# A nanobody interface with a Bacteroidota DUF5615 protein

Target, a DUF5615 domain-containing protein from Bacteroidota: MKVLLDENIDIRFRNAFDNTGHEVFTVRYMGWNGIKNGQLLRLMQQEAFDVLIAVDKNLPYQQNADTLPVSVLILDVRKNVLTQLQLFVPLILERLANDLPKEMATLRIA

Starting nanobody (VHH): QVQLQESGGGLVQAGGSLRLSCAASGNIYSIISFGWYRQAPGKEREFVAAILYSRTAAYADSVKGRFTISRDNAKNTVYLQMNSLKPEDTAVYYCASGNGAYWGQGTQVTVSS

Here is the predicted structure of the unmutated complex.
């Protein structure tokens, strides 16, 4: 899948996905710093991204009758630091290996 | 429902190798990914490696090139081959399901200088 890591995510998190068959990009690499809300998701759709990975639960919600332009995975991380983000790698890979509906889903580690 | 049991830990000199095993049993058909994690005394748990049923694998930067995760789907067993071990690798190593719902009890790895 083509994956975008949101601006708030440590850019080193991308390295965990090396050789997994996914194309993983950061907001900084795309030159999209500071683009927020639905505009980011529409740019992602235009560039054929499949999924946004984010930690901000306040991202735009799915509109009433419409799906989101791309899938959104929210990591319910205890602290937004690399070591805590990395705990989610197995669960993220699991989700990327399956059908991923164009909606917001929150991922939690039990 | 699911039991995970690690084995293969021990004491090894720096530069040495160990192979950890994680045997999975119970109702495991709903589990498609496994992770290896480790925790050193006084530190937070950290990610080491992950593997899917397809054998797609991911690694933390600190272990890339030294550790290899693999799985035998017929035996429902996940392996972690650890080469070029360093004292910094000393920790209790845990196998867990990708969603964090099931954890093994851990196996101690101690790397002496």
């Amino acid at each position: 899948m083509k994956v975008l890591l949101d601006e708030n995510i440590d850019i080193r998190f991308r390295n965990a996905f090396d050789n997994t068959g996914h194309e993983v990009f950061t907001v900084r690499y795309m030159g999209w710093n500071g683009i927020k809300n639905g505009q980011l998701l529409r740019l992602m759709q235009q560039e054929a991204f499949d999924v946004l990975i984010a930690v901000d639960k306040n991202l735009p919600y799915q509109q009433n009758a419409d799906t989101l332009p791309v899938s959104v995975l929210i990591l319910d991380v205890r602290k937004n630091v690399l070591t805590q983000l990395q705990l989610f790698v197995p669960l993220i890979l699991e989700r990327l290996a399956n059908d991923l509906p164009k909606e917001m889903a929150t991922l939690r580690i039990a | 429902q699911v039991q995970l049991q690690e084995s293969g830990g021990g004491l090894v000199q720096a530069g040495g190798s160990l192979r950890l095993s994680c045997a999975a049993s119970g109702n495991i058909y709903s589990i498609i990914s496994f992770g290896w994690y480790r925790q050193a005394p006084g530190k937070e748990r950290e990610f080491v490696a992950a593997i899917l049923y397809s054998r797609t694998a991911a690694y933390a930067d600190s272990v890339k090139g030294r550790f290899t995760i693999s799985r035998d789907n017929a035996k429902n067993t996940v392996y972690l081959q650890m080469n070029s071990l360093k004292p910094e690798d000393t920790a209790v190593y845990y196998c867990a399901s990708g969603n964090g719902a099931y954890w093994g009890q851990g196996t101690q790895v101690t790397v002496s200088s």

The site centres on a helical stretch of the target from Q84 to A97. Binder CDR1 meets target E94, CDR2 lies against P90 and L93, and framework residues Y37 and F47 cover target Q86, L87, V89 and P90. Target residues N15 to G21 and the C-terminal I109 and A110 flank this patch. Numbering is sequential along each chain and follows no antibody scheme.

All structures and outcomes here are model predictions, so experiments could tell a different story. Each mutant is compared with the parent, the best design up to that point.

## CDR2 and the base of CDR1

L52Y changes a CDR2 leucine that rests against target L93. The mutant is far inferior by the score and is dropped. The model cannot place it reliably on the target, so its contacts are unknown. A tyrosine ring may be too bulky for the space beside the helix.

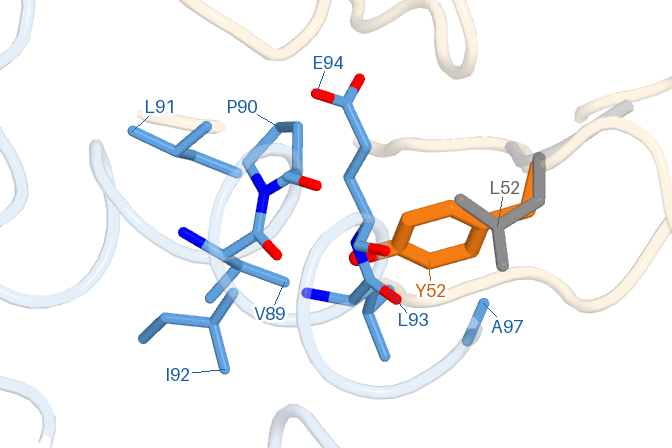
L52Y laid onto the parent's pose near target P90, L93 and E94, with the old side chain gray, the new one orange and target residues blue. These views use one predicted model apiece and draw its polar contacts as dashes; the discussion ignores those that don't recur across predictions.

In A58M, methionine replaces a CDR2 alanine that grazes target A16, T20, V89 and L93. The modelled interaction gets much weaker, and the parent stays. No dependable binding geometry emerges, perhaps because the gap between these target segments is too small for a long side chain.

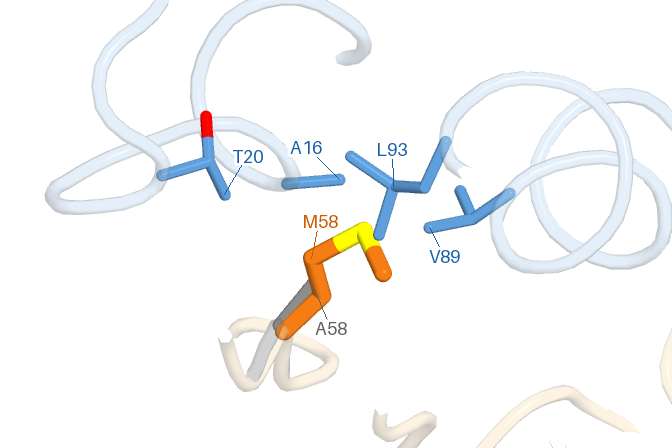
A58M laid onto the parent's pose, with target A16, T20, V89 and L93.

F34S alters a CDR1 residue that has no lasting contact with the target. This is a far poorer predicted binder, so F34 is retained. The mutant's placement is uncertain, and contacts offer no explanation. The phenylalanine may support the nanobody's own fold.

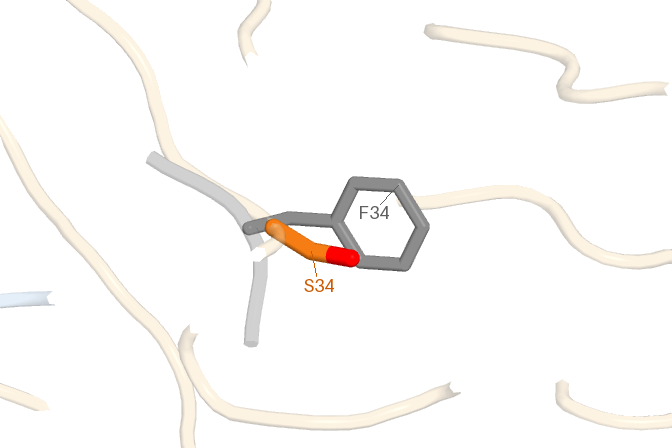
F34S laid onto the parent's pose, with no target residue near enough to draw.

## CDR3 and CDR1 along the helix

G100A adds a methyl group in CDR3, where glycine brushes target I109 and A110. The mutant is about level by the score and is not adopted. A100 leans on target I109, while binder N99 loses its backbone hydrogen bond with A110. The two effects may cancel.

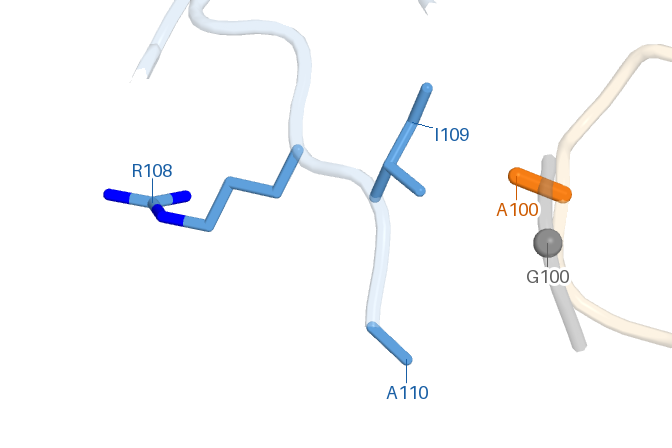
G100A beside target R108, I109 and A110.

I32K and S33A come together in CDR1. Both old residues touch target E94, and S33 also hydrogen-bonds to E94 and to the backbone of P90. The double mutant is a better predicted binder and becomes the parent.

Both new residues contact E94 and bond to it through their backbones, and K32 also touches and hydrogen-bonds to target N98. Binder Y37 gains contact with P90, while N99 loses its bond to A110. Lysine's reach may outweigh the loss of the serine hydroxyl, but neither mutation can be credited alone.

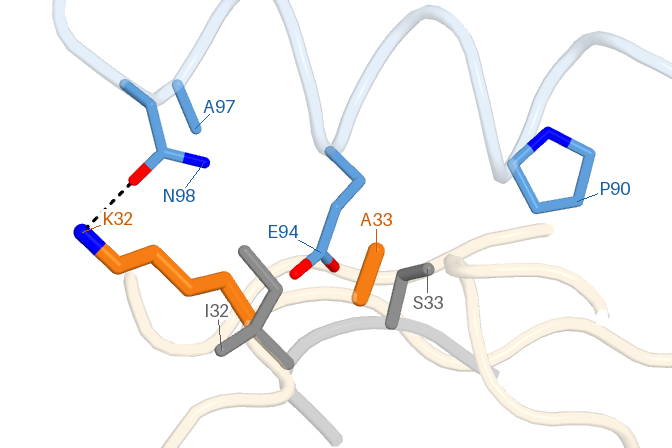
I32K and S33A with target P90, E94, A97 and N98.

G98K puts lysine at a CDR3 glycine whose backbone hydrogen-bonds to that of target L91. By the score it is far inferior, and glycine stays. The lysine finds no stable partner, and the L91 bond disappears. Binder N99 picks up contacts with L91 and A110, but K32 lets go of target N98 and A33 loses its bond to E94. A side chain here probably prevents the close backbone approach.

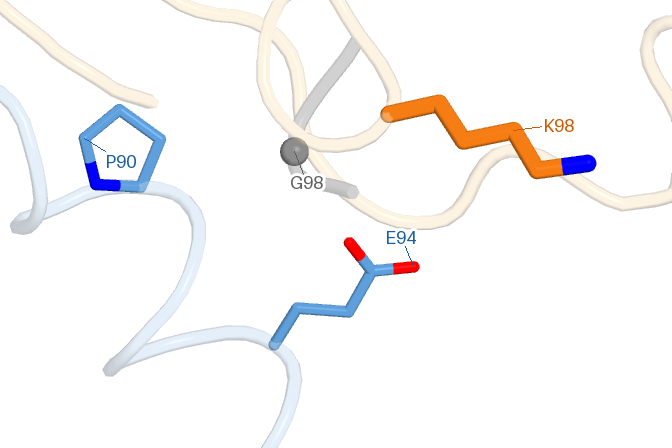
G98K near target P90 and E94.

A33V enlarges the CDR1 alanine that touches target E94 and bonds to it through the backbone. The modelled interaction gets stronger, and this mutant is the new parent. V33 keeps those contacts and adds target P90 and L93, suggesting that its branched side chain fills a small hydrophobic recess. Binder K32 trades packing against E94 for packing and a hydrogen bond at target A97. Binder Y37 reaches I109, and D61 loses its bond to N15.

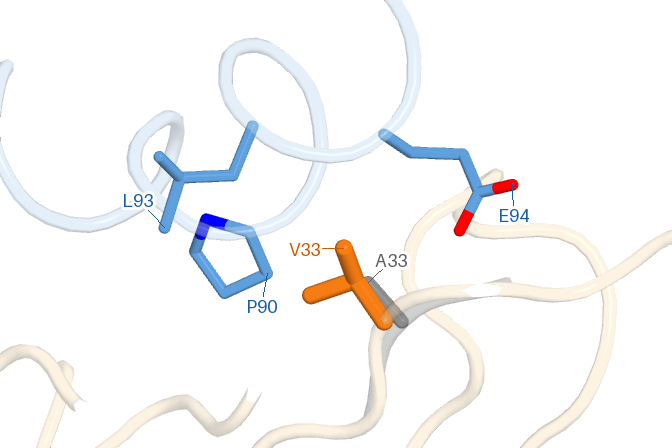
A33V with target P90, L93 and E94.

G98M places an uncharged, flexible side chain at the binder glycine paired with target L91. The result is a much poorer predicted binder, which is set aside. M98 touches target E94, but the L91 bond is gone, and binder K32 loses its E94 bond and its hold on A97. Since methionine fares like lysine, bulk or backbone shape is a likelier cause than charge.

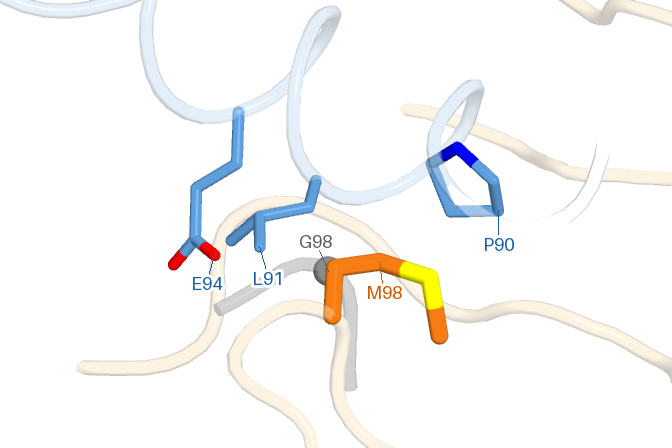
G98M with target P90, L91 and E94.

S30D introduces a negative charge at a CDR1 serine that only skims target E94. Predicted binding is essentially unchanged, as is the parent. The aspartate is equally peripheral, probably too loosely associated with the glutamate for repulsion to matter.

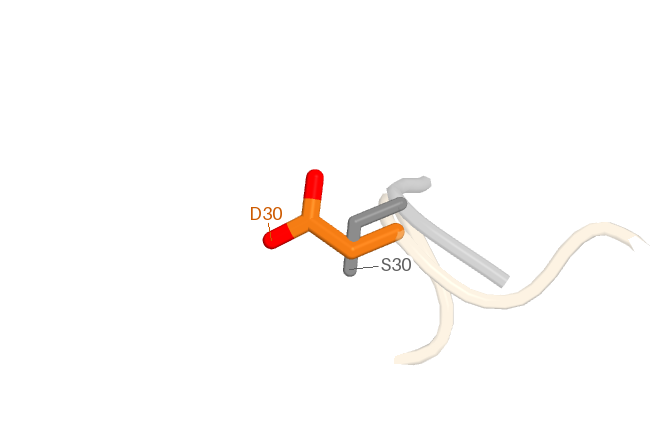
S30D, with no target residue close enough to be shown.

K32V shortens the CDR1 residue that hydrogen-bonds to target E94, A97 and N98. The mutant proves far inferior by the score, so lysine remains. V32 makes only glancing contact with E94 and A97. Binder N99 gains a backbone bond to E94, but V33 loses its own, and Y37 and W103 both leave target I109. Valine presumably lacks the length and polar tip to hold the helix end.

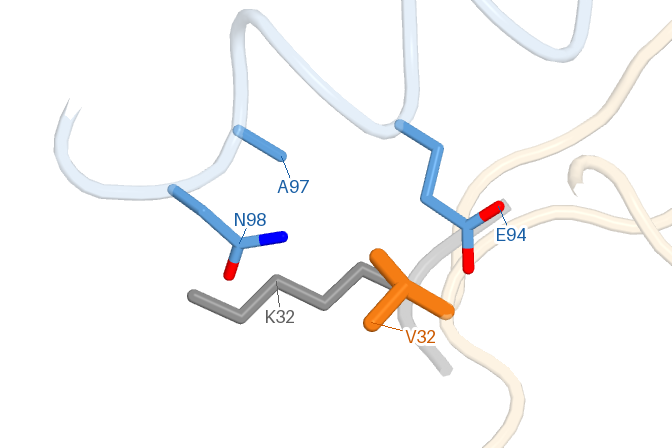
K32V with target E94, A97 and N98.

## Around target L93 and the T20 loop

V33Y and A58L enlarge two binder residues at once. V33 sits against target P90, L93 and E94, while A58 lightly contacts A16, T20, V89 and L93. The modelled interaction becomes far weaker, and neither mutation is kept. There is no trustworthy pose to inspect. Crowding is plausible at either position, but their effects cannot be separated.

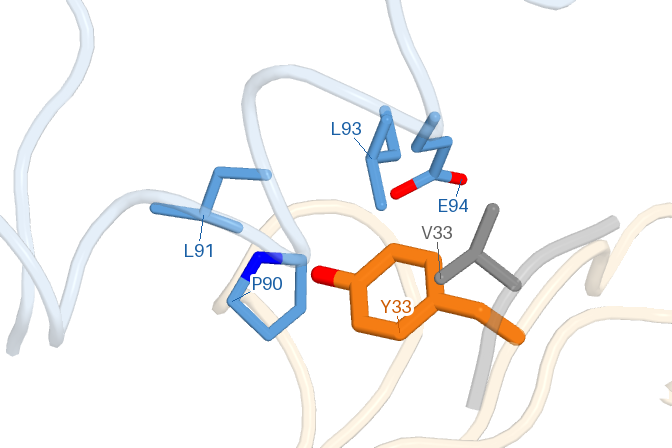
V33Y with target P90, L91, L93 and E94.

T56L replaces a CDR2 threonine that, in this parent, scarcely reaches target N19 and T20. It is superior by the score and is carried forward. L56 settles against T20 with no other contact changes. The longer, nonpolar side chain probably closes a gap to this loop.

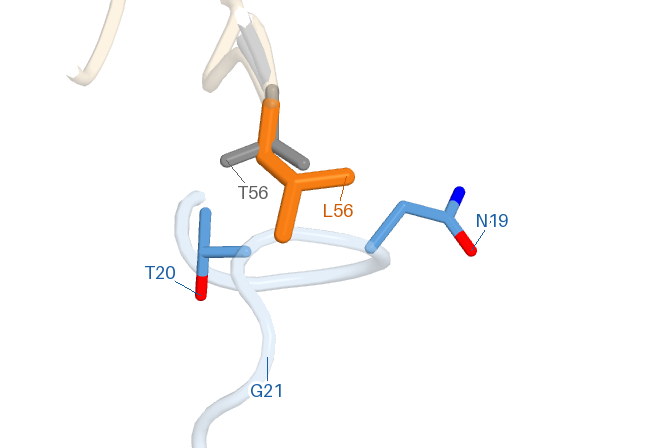
T56L beside target N19, T20 and G21.

V33A returns alanine to the CDR1 position covering target P90, L93 and E94. This makes a far poorer predicted binder, and valine is retained. A33 touches only P90. Binder K32 regains packing on E94 and D61 its bond to N15, but both backbone bonds from CDR1 to E94 vanish, along with K32's contacts with A97. Valine's fit seems to help position the neighbouring backbone.

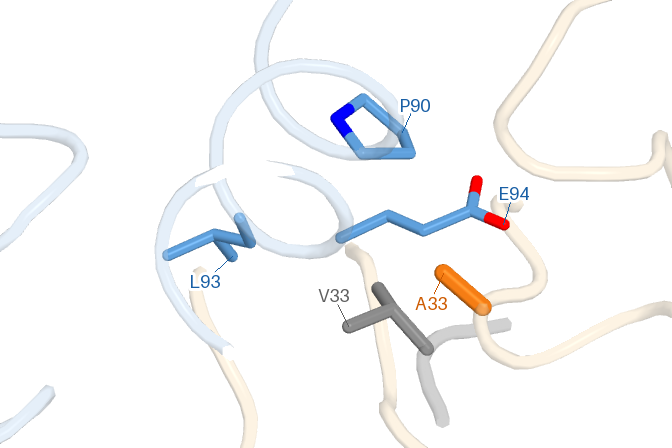
V33A with target P90, L93 and E94.

## The target surface from P90 to N98

Y59M in CDR2 is paired with G98H in CDR3. Y59 just brushes target A16, and G98 makes the backbone bond with target L91. The pair is far inferior by the score and is discarded. M59 stays marginal, while H98 contacts E94 and gives up the L91 bond. The earlier position 98 mutants make histidine the likelier cause, though Y59M may contribute.

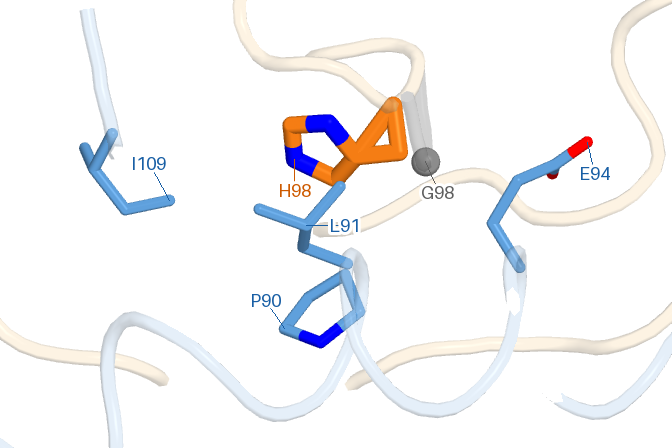
G98H with target P90, L91, E94 and I109.

G35V adds a branched side chain at the end of CDR1, where glycine lies at the edge of contact with target P90. The modelled interaction weakens sharply, leaving the parent in place. V35 does press against P90, but binder Y37 loses that contact, and K32 loses its bond to A97 and its packing on target N98. The added bulk may wedge the surfaces apart.

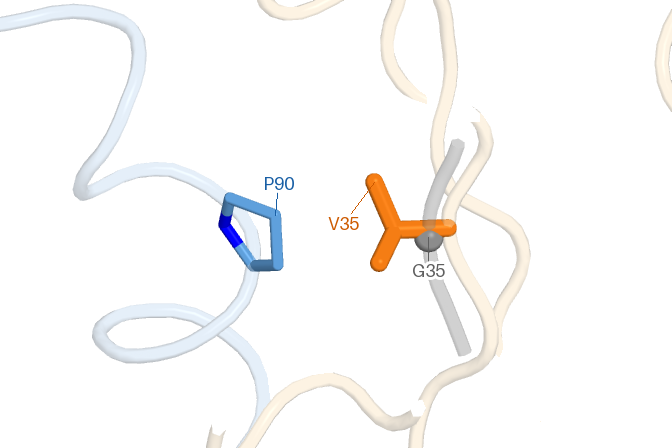
G35V beside target P90.

K32R swaps in arginine for the CDR1 lysine that engages target E94, A97 and N98. It is a comparable predicted binder, and the parent keeps lysine. R32 preserves the backbone bond to E94 and the packing on A97, without the hydrogen bonds to A97 and N98. A long, basic side chain may therefore matter more than those particular bonds.

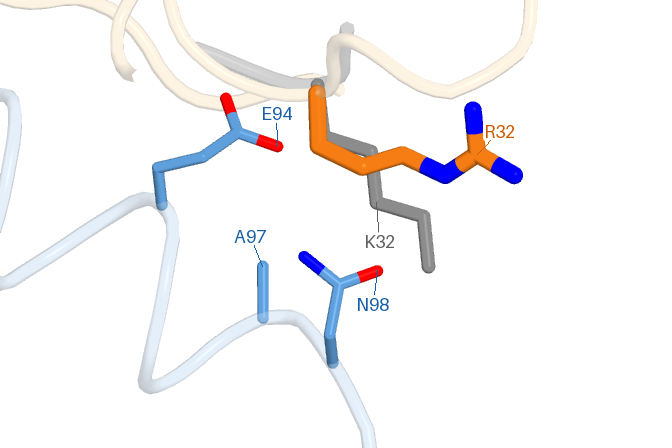
K32R with target E94, A97 and N98.

## The whole interface

The best design carries I32K, S33V and T56L. It is a far better predicted binder than the starting nanobody, and its interface is modelled with confidence.

Its sequence: QVQLQESGGGLVQAGGSLRLSCAASGNIYSIKVFGWYRQAPGKEREFVAAILYSRLAAYADSVKGRFTISRDNAKNTVYLQMNSLKPEDTAVYYCASGNGAYWGQGTQVTVSS

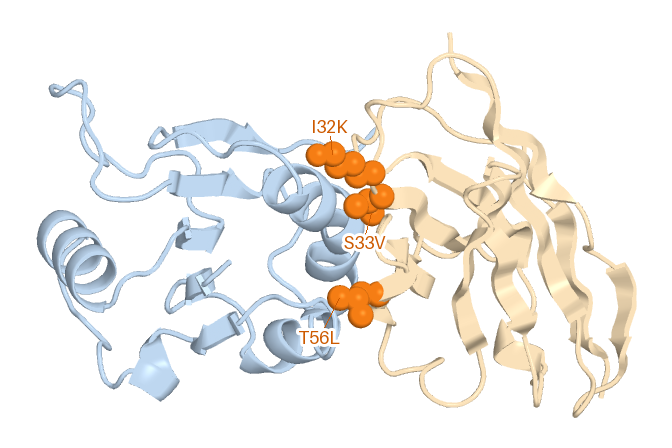
The final complex, with the target pale blue, the binder pale orange and side chains that differ from the start as orange spheres.

The predictions favor a binder that lies close along the target helix, with backbone hydrogen bonds from CDR1 to E94 and from CDR3 to L91. They call for a long, basic residue at binder position 32, valine at 33 against target P90 and L93, and leucine at 56 against T20. Binder Y37, F47, A50, L52 and W103 supply the surrounding hydrophobic packing, while E44, R45 and K64 add polar contacts, including a salt bridge from E44 to target R78.

Binder positions 30 and 100 tolerate the small changes tried, without predicted gain. The models favor keeping glycine at 35 and 98, alanine at 58, leucine at 52 and phenylalanine at 34. They disfavor shortening the side chains at 32 or 33, and adding bulk that buys a new contact at the cost of hydrogen bonds involving either chain's backbone.